The target is a DUF1491 domain-containing protein from Rhodospirillales. Its site spans several strands, the helix beside them and nearby loops, mixing hydrophobic side chains with acidic ones.

Target sequence: MTDVPRLKSRLVVQALIRRAEVAGLSALVMRKGDEDAGGIMLVVDRFAAGSRLFDRVRDGAGRLVWAAADGGAPLDPPALAERLERAARRDPDLWLVAVEDPRGLFDPLAAD

The starting binder is a helical miniprotein of 83 residues: MKAFLEFIDRMEKKIDEAKNAQDADFAVKLLGEVTKRFVAIAEEAGDEKAVKEMEKMGKELKKKGEKVLKEKEAEDAAEAANN

In silico complex, binder last:
Amino acid sequence: MTDVPRLKSRLVVQALIRRAEVAGLSALVMRKGDEDAGGIMLVVDRFAAGSRLFDRVRDGAGRLVWAAADGGAPLDPPALAERLERAARRDPDLWLVAVEDPRGLFDPLAAD
Amino acid sequence: MKAFLEFIDRMEKKIDEAKNAQDADFAVKLLGEVTKRFVAIAEEAGDEKAVKEMEKMGKELKKKGEKVLKEKEAEDAAEAANN
Repeated sequence: MTDVPRLKSRLVVQALIRRAEVAGLSALVMRKGDEDAGGIMLVVDRFAAGSRLFDRVRDGAGRLVWAAADGGAPLDPPALAERLERAARRDPDLWLVAVEDPRGLFDPLAAD
Repeated sequence: MKAFLEFIDRMEKKIDEAKNAQDADFAVKLLGEVTKRFVAIAEEAGDEKAVKEMEKMGKELKKKGEKVLKEKEAEDAAEAANN
């Protein structure tokens, strides 16, 4: 394998959900995207602290990482709804996954 | 309460306009997750009346959405079988 293989999006989502479940957190696929190459947006919900969105992207070195979407600003409930509706409308292949993390135990940026 | 009512109205429209099972499923899940967030804020504020009303309205609309989802699932399956 001379190229770095790209994991199928379905497998990335499955691993994310399992990681949340091992940590004792609730995880939900809000919208199924393309199983092979769909983008992935993660909602980390900290209730009173708001919801933060993350995109699965490649960094400047080509590594697949999570990055805070929209500058990482926490969203209140109406803003969350509008943003997720917009994301789904703009990209029909996009996976939307939610993790409920009221205590802040789940940090996508701290990968591994 | 005002933002929640606007959200519910928008979600009912989205459910009514769903074209397929995927759209209906997303609407139901979005409704559920965002309603929980509205309820959590009202609970933190101690507004028990708002909590009860939000839970009632969210639950009722979710039932409607789940019925639409089941209808769309049957339509998608029938279309696949008959093409």

All structures and binding effects here are predicted by computation; none is measured. Substitutions always refer to the binder.

## Design 1

What follows from p.Gln22Asp and p.Val34Trp, where glutamine hydrogen-bonds to the backbone of target Lys32 and valine rests on target Pro77 and Ala81?

The pair is predicted to bind far worse than the start. No reliable pose emerges. Tryptophan may be too bulky against the target helix, though its effect is not isolated.

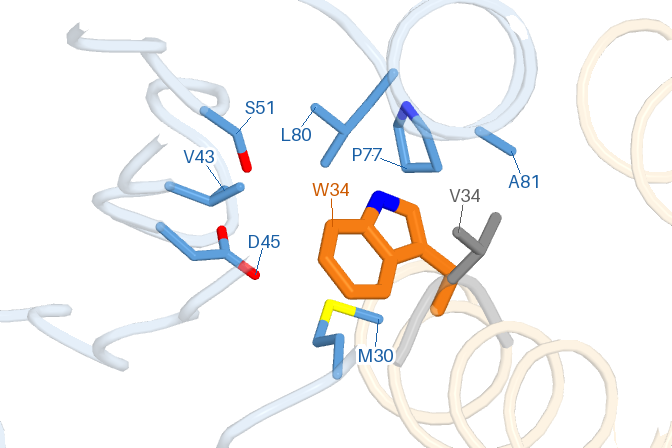
p.Val34Trp, with the old side chain gray and the new one orange, near target Pro77, Leu80 and Ala81 in blue. Dashes in these pictures mark polar contacts in a single prediction; the text follows the consensus of the predictions, so the two can differ.

## Design 2

How do p.Ala3Glu, p.Gln22Asn and p.Glu33Val fare? Alanine grazes target Pro78, glutamine bonds to target Lys32, and glutamate lies on target Leu28 and Met30, near Glu100.

They are expected to enhance affinity, and this becomes the running best. Binder Glu3 rests on target Pro78, asparagine keeps the backbone bond, and valine touches target Met30. Removing repulsion between glutamates plausibly contributes.

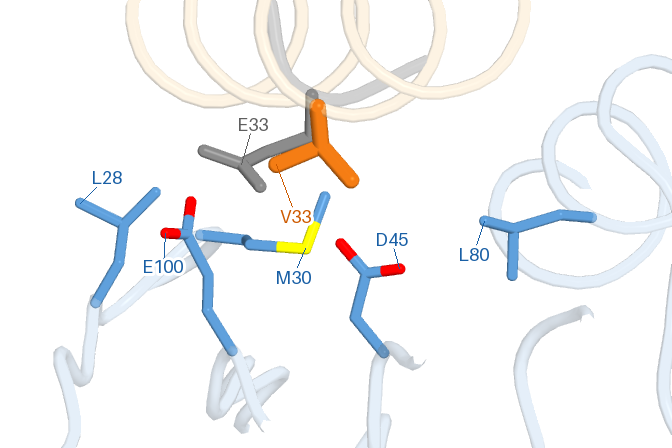
p.Glu33Val beside target Leu28, Met30 and Glu100.

## Design 3

What about p.Arg10Lys, p.Met11Asn and p.Val33Phe? Arginine forms a salt bridge with target Glu85, methionine brushes that residue, and valine contacts target Met30.

Predicted binding is about level with the running best, which stays. Phenylalanine reaches beyond target Met30 to Val43, Asp45, Leu80 and Ala98, while binder positions 10 and 11 lose contact. Gains and losses may cancel.

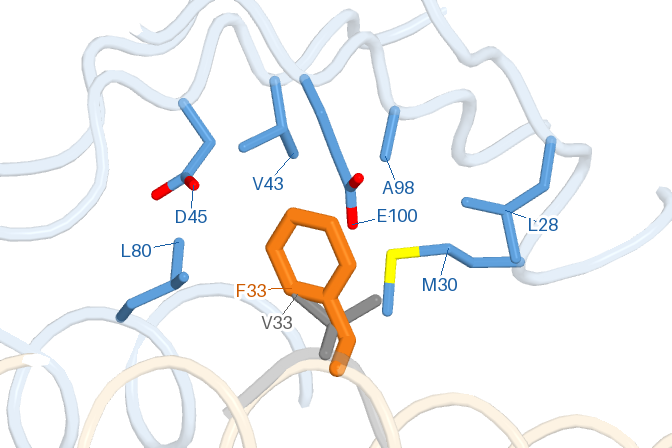
p.Val33Phe among target Met30, Val43, Leu80 and Ala98.

## Design 4

Do p.Asp16Asn and p.Lys36Arg matter, when aspartate has no steady partner and lysine pairs with target Glu100?

The predicted effect is neutral, and neither is kept. Asparagine stays off the target, and arginine makes the same salt bridge, suggesting that either positive side chain serves.

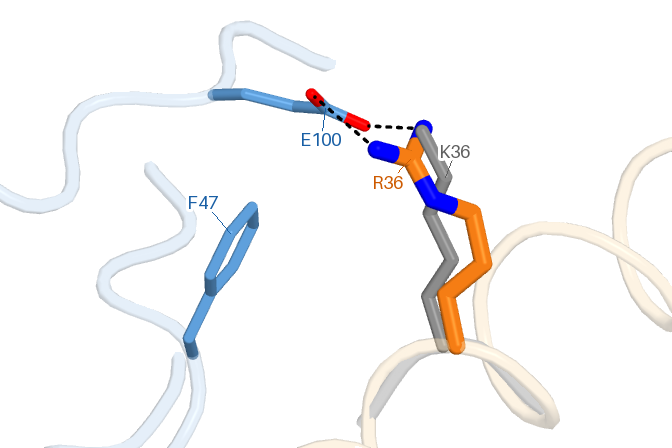
p.Lys36Arg with target Phe47 and Glu100.

## Design 5

What do p.Glu3Ile and p.Phe7Tyr do in the binder's first helix, where the old residues touch target Pro78 and Ala81, respectively?

Expected affinity hardly moves, so the running best stands. Each replacement keeps its partner, so these contacts appear to tolerate some chemical variety.

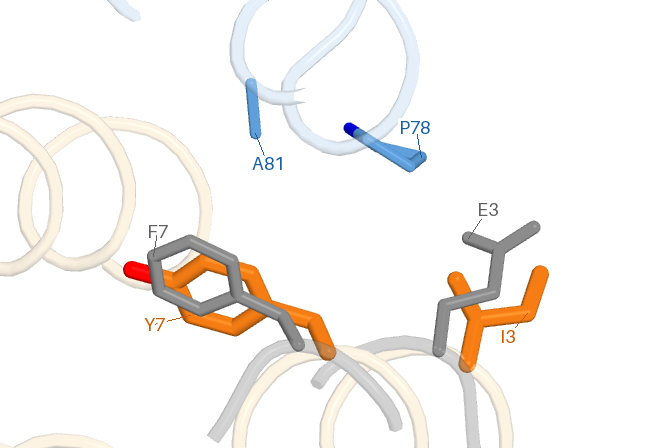
p.Glu3Ile and p.Phe7Tyr beside target Pro78 and Ala81.

## Design 6

How does the binder take p.Arg10Phe, p.Lys36Arg and p.Phe38Val? The first two positions form salt bridges with target Glu85 and Glu100, respectively, and the third covers target Pro77 and Pro78.

This is a poorer predicted binder. The new phenylalanine meets target Ala81, Glu82 and Glu85 without a salt bridge, position 36 keeps its bridge, and valine reaches only target Pro77. The lost charge pair or thinner cover over the prolines could be responsible.

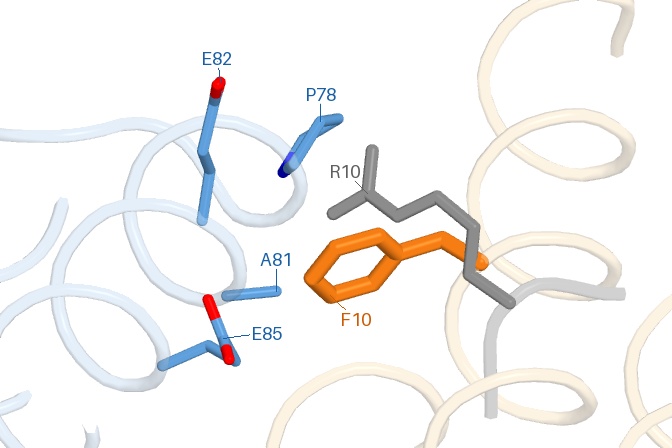
p.Arg10Phe near target Ala81, Glu82 and Glu85.

## Design 7

What comes of p.Met54Phe in the third helix and p.Asn83Gln at the chain's end, where neither old residue steadily touches the target?

Together they are predicted to boost binding, and both join the running best. Neither new residue has a steady target partner either, so the contacts do not explain the gain.

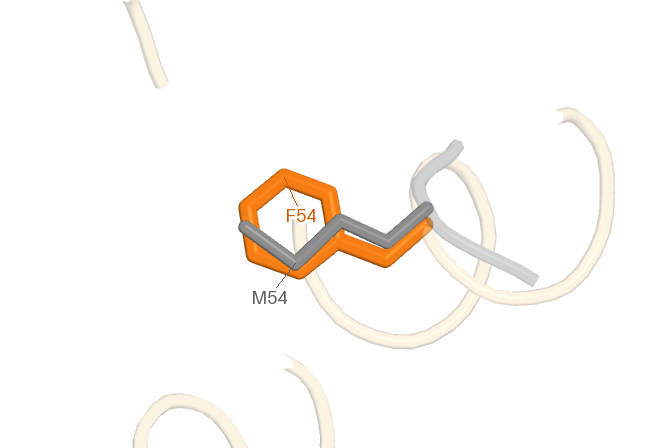
p.Met54Phe, with no target residue close enough to draw.

## Design 8

What happens with p.Lys29Gly, p.Leu30Ala and p.Phe38Leu? Lysine lies across target Leu28 and Met30 and bonds to the backbone of target Val29. Leucine contacts target Met30, Leu84 and Glu85, and phenylalanine covers target Pro77 and Pro78.

The predicted effect is strongly negative, and the binder cannot be placed with confidence. Shrinking all three side chains probably strips away packing, and glycine may also loosen the second helix.

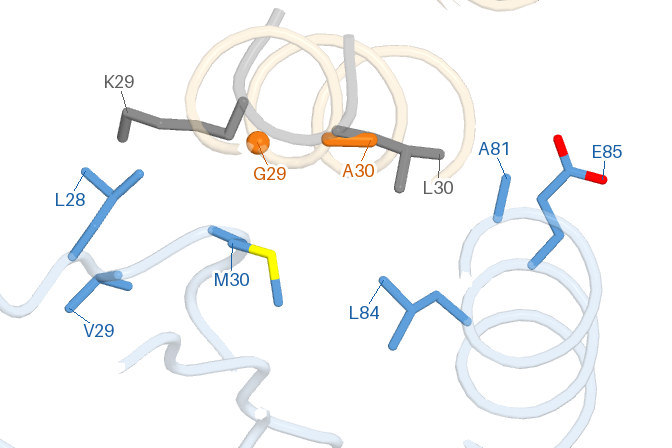
p.Lys29Gly and p.Leu30Ala near target Leu28, Val29, Met30 and Leu84.

## Design 9

And p.Asp25Leu, p.Lys29Trp and p.Phe38Leu? Aspartate skims target Val29 and Met30, lysine holds that same strand, and phenylalanine sits on the target prolines.

These are expected to reduce affinity greatly. Binder Leu25 meets target Met30, and tryptophan extends to target Val43, Leu80 and Ala98, but the pose shifts. Binder Leu38 loses contact, and the bonds to the target backbone at Val29 and Lys32 disappear. The new packing apparently cannot make up for the displacement.

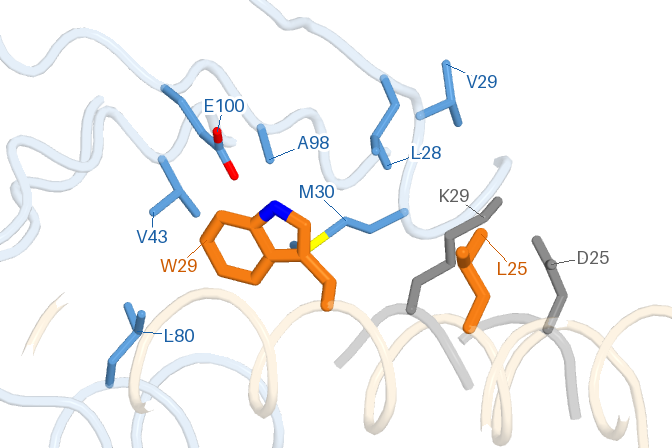
p.Lys29Trp and p.Asp25Leu with target Leu28, Met30, Val43 and Leu80.

## Design 10

Do p.Phe54Glu and p.Ala80Glu change anything, at third-helix positions lacking steady target contacts?

Predicted binding is much the same, and neither is adopted. Both glutamates stay off the target, and the result suggests that binder position 54 need not be aromatic.

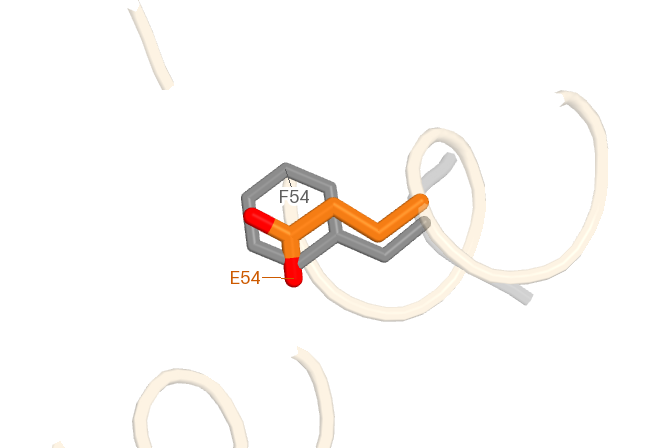
p.Phe54Glu, with no target residue near enough to show.

## Design 11

What results from p.Asn22Asp and p.Arg37His? Asparagine bonds to the backbone of target Lys32. Arginine pairs with target Asp45, hydrogen-bonds to target Ser51 and leans on target Phe47 and Pro77.

Expected affinity is essentially unchanged, and the running best remains. Aspartate loses the backbone bond, while histidine bonds to the backbone of target Phe47 and touches target Gly50, Asp76 and Pro77. The old polar links may be dispensable, or the new ones may compensate.

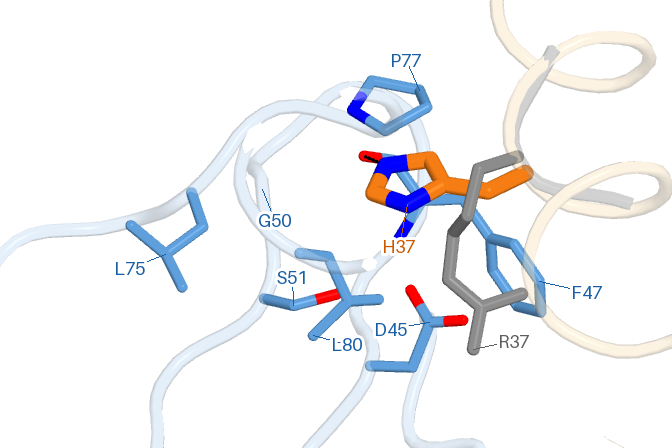
p.Arg37His among target Asp45, Phe47, Gly50 and Pro77.

## Design 12

What does p.Lys14His do alone, where lysine only grazes target Glu85?

It is predicted to bind about equally well and is not retained. Histidine rests against that glutamate and hydrogen-bonds to it, perhaps gaining little because water can satisfy the same groups.

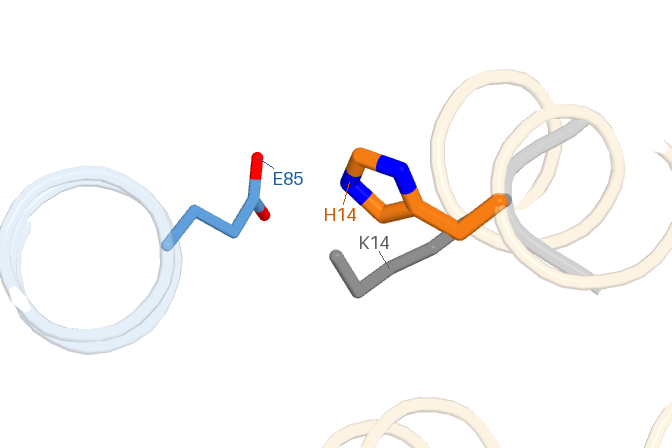
p.Lys14His beside target Glu85.

## Design 13

How do p.Asn22Tyr, p.Leu30Asn and p.Lys36Arg combine? Asparagine bonds to target Lys32, leucine nestles against target Met30, Leu84 and Glu85, and lysine pairs with target Glu100.

The set is predicted to diminish binding. Tyrosine adds a hydrogen bond to target Arg31, and arginine preserves the salt bridge. Binder Asn30 bonds to target Glu85 but leaves target Leu84, making a polar group on a hydrophobic patch the likely cost.

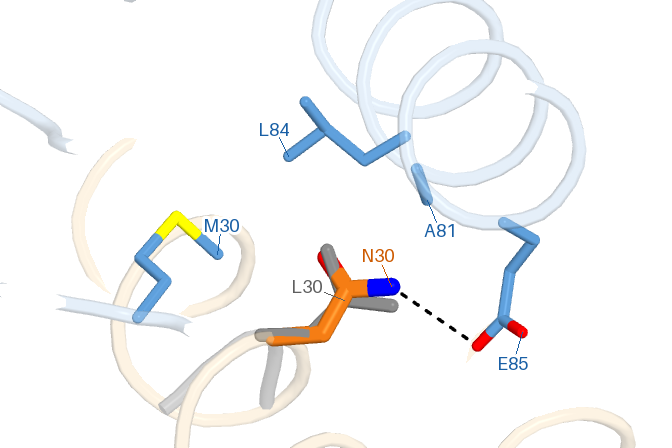
p.Leu30Asn near target Met30, Leu84 and Glu85.

## Design 14

Where do p.Glu3Leu, p.Leu30Ser and p.Lys36Met lead? Glutamate touches target Pro78, leucine covers the patch around target Met30 and Leu84, and lysine bridges to target Glu100.

They give a poorer predicted binder. Position 3 keeps its contact, but serine scarcely reaches target Met30 and methionine has no steady partner. Lost packing and the lost salt bridge may both count.

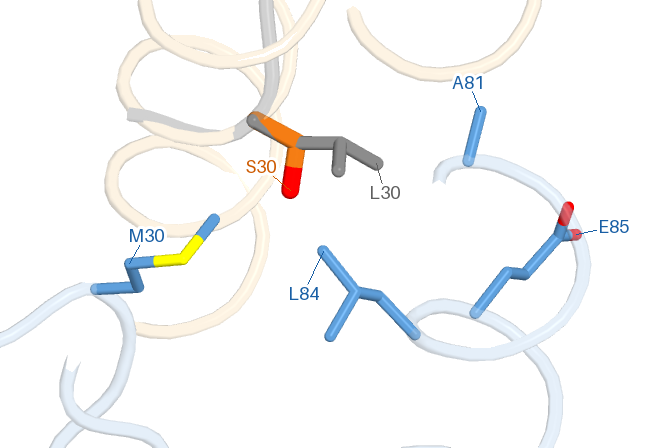
p.Leu30Ser with target Met30, Ala81 and Leu84.

## Design 15

What of p.Asn22Asp, p.Phe26Ile and p.Lys29Val? Asparagine and lysine bond to the target backbone, while phenylalanine sits among target Met30, Arg31, Leu84, Glu85, Ala88 and Leu96.

The design is predicted to bind far worse. Both backbone bonds vanish, isoleucine touches only target Glu85 and Arg89, and valine just brushes target Met30. These shorter, branched side chains probably cannot anchor the binder on the strands.

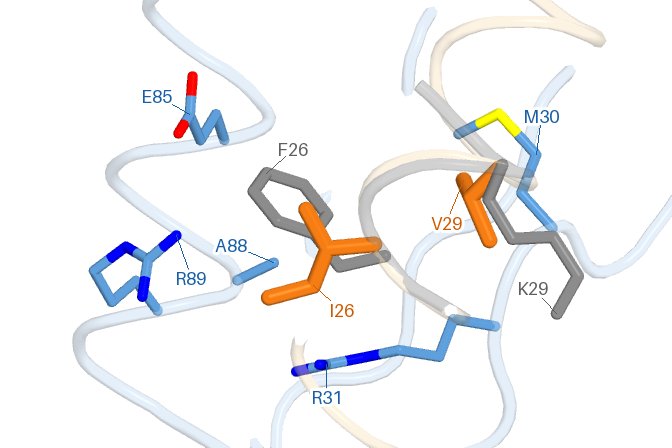
p.Phe26Ile and p.Lys29Val near target Met30, Glu85 and Arg89, with the old binder laid onto the new pose.

## Design 16

Does p.Glu44Gln make a difference, where glutamate lightly touches target Ala48?

The predicted effect is negligible, so glutamate stays. Glutamine makes the same glancing contact, suggesting that charge matters little at this edge.

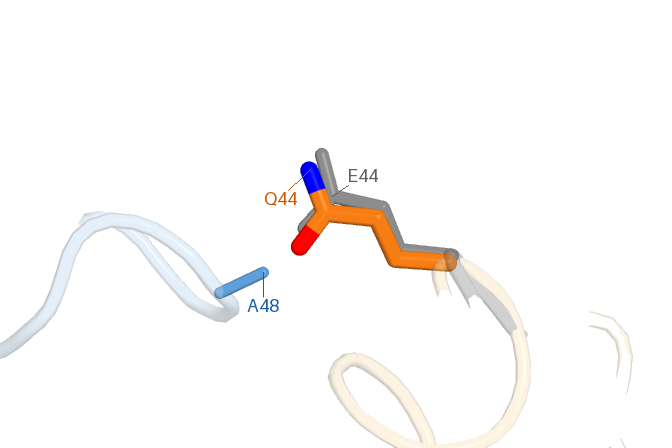
p.Glu44Gln beside target Ala48.

## Design 17

How does p.Arg37Met fare, replacing the arginine that bonds to target Asp45 and Ser51 and leans on target Phe47 and Pro77?

It is expected to enhance affinity greatly and enters the running best. Methionine fits against target Asp45, Gly50, Ser51, Pro77 and Leu80, and binder Lys36 gains contact with target Phe47. A flexible, uncharged chain may fill this space without the cost of pulling arginine's charge out of water.

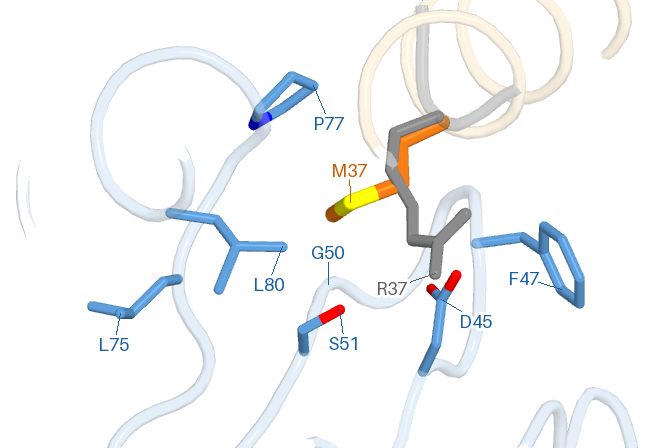
p.Arg37Met among target Asp45, Ser51, Pro77 and Leu80.

## Design 18

What does p.Val33Tyr bring, where valine rests on target Met30?

It is predicted to diminish binding sharply. Tyrosine adds contacts with target Leu28, Asp45, Ala98 and Glu100, but binder Met37 loses target Ser51, and binder Ala40 loses target Phe47 and Ala48. Phenylalanine is tolerated here in design 3, so the trouble may be the hydroxyl, or fitting a ring beside the new methionine.

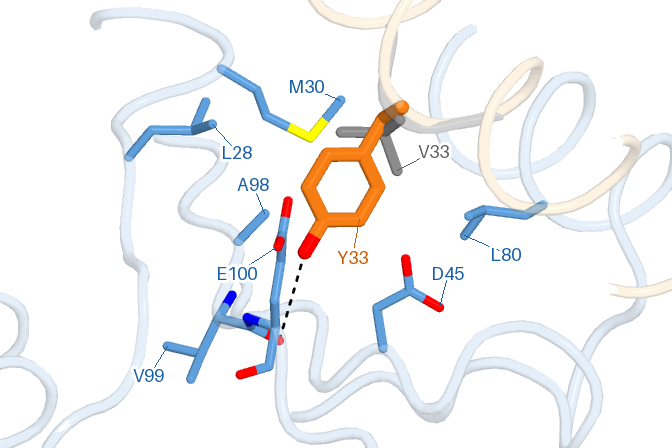
p.Val33Tyr near target Met30, Asp45, Ala98 and Glu100.

## The resulting binder

Which design is best overall?

Design 17 is predicted to bind far better than the start, with a confidently modelled interface. It carries p.Ala3Glu, p.Gln22Asn, p.Glu33Val, p.Arg37Met, p.Met54Phe and p.Asn83Gln.

Final sequence: MKEFLEFIDRMEKKIDEAKNANDADFAVKLLGVVTKMFVAIAEEAGDEKAVKEFEKMGKELKKKGEKVLKEKEAEDAAEAANQ

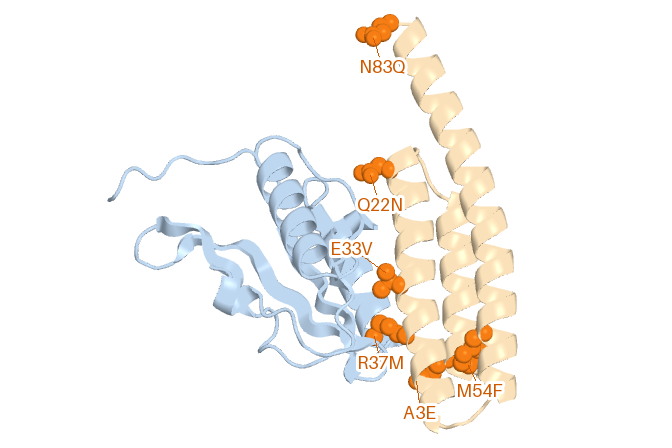
The final complex, with the target pale blue, the binder pale orange and side chains that differ from the start as orange spheres.

## What does this target want from a binder?

The predictions favor a largely hydrophobic face on the binder's second helix. Aromatic Phe26 and aliphatic Leu30 span the target's strands and helix, Lys29 bonds to a strand's backbone, and compact Val34 and aromatic Phe38 cover the region around the target prolines. The evidence for these comes from combined substitutions. The clearest single preferences are methionine over arginine at binder position 37 and valine over tyrosine at 33. Either lysine or arginine at 36 can pair with target Glu100.

The predictions disfavor designs with small or polar residues at binder position 30, smaller ones at 26 or 38, a replacement for Lys29, or tryptophan at 34. Added contacts alone do not ensure better predicted binding, especially when they dislodge existing ones.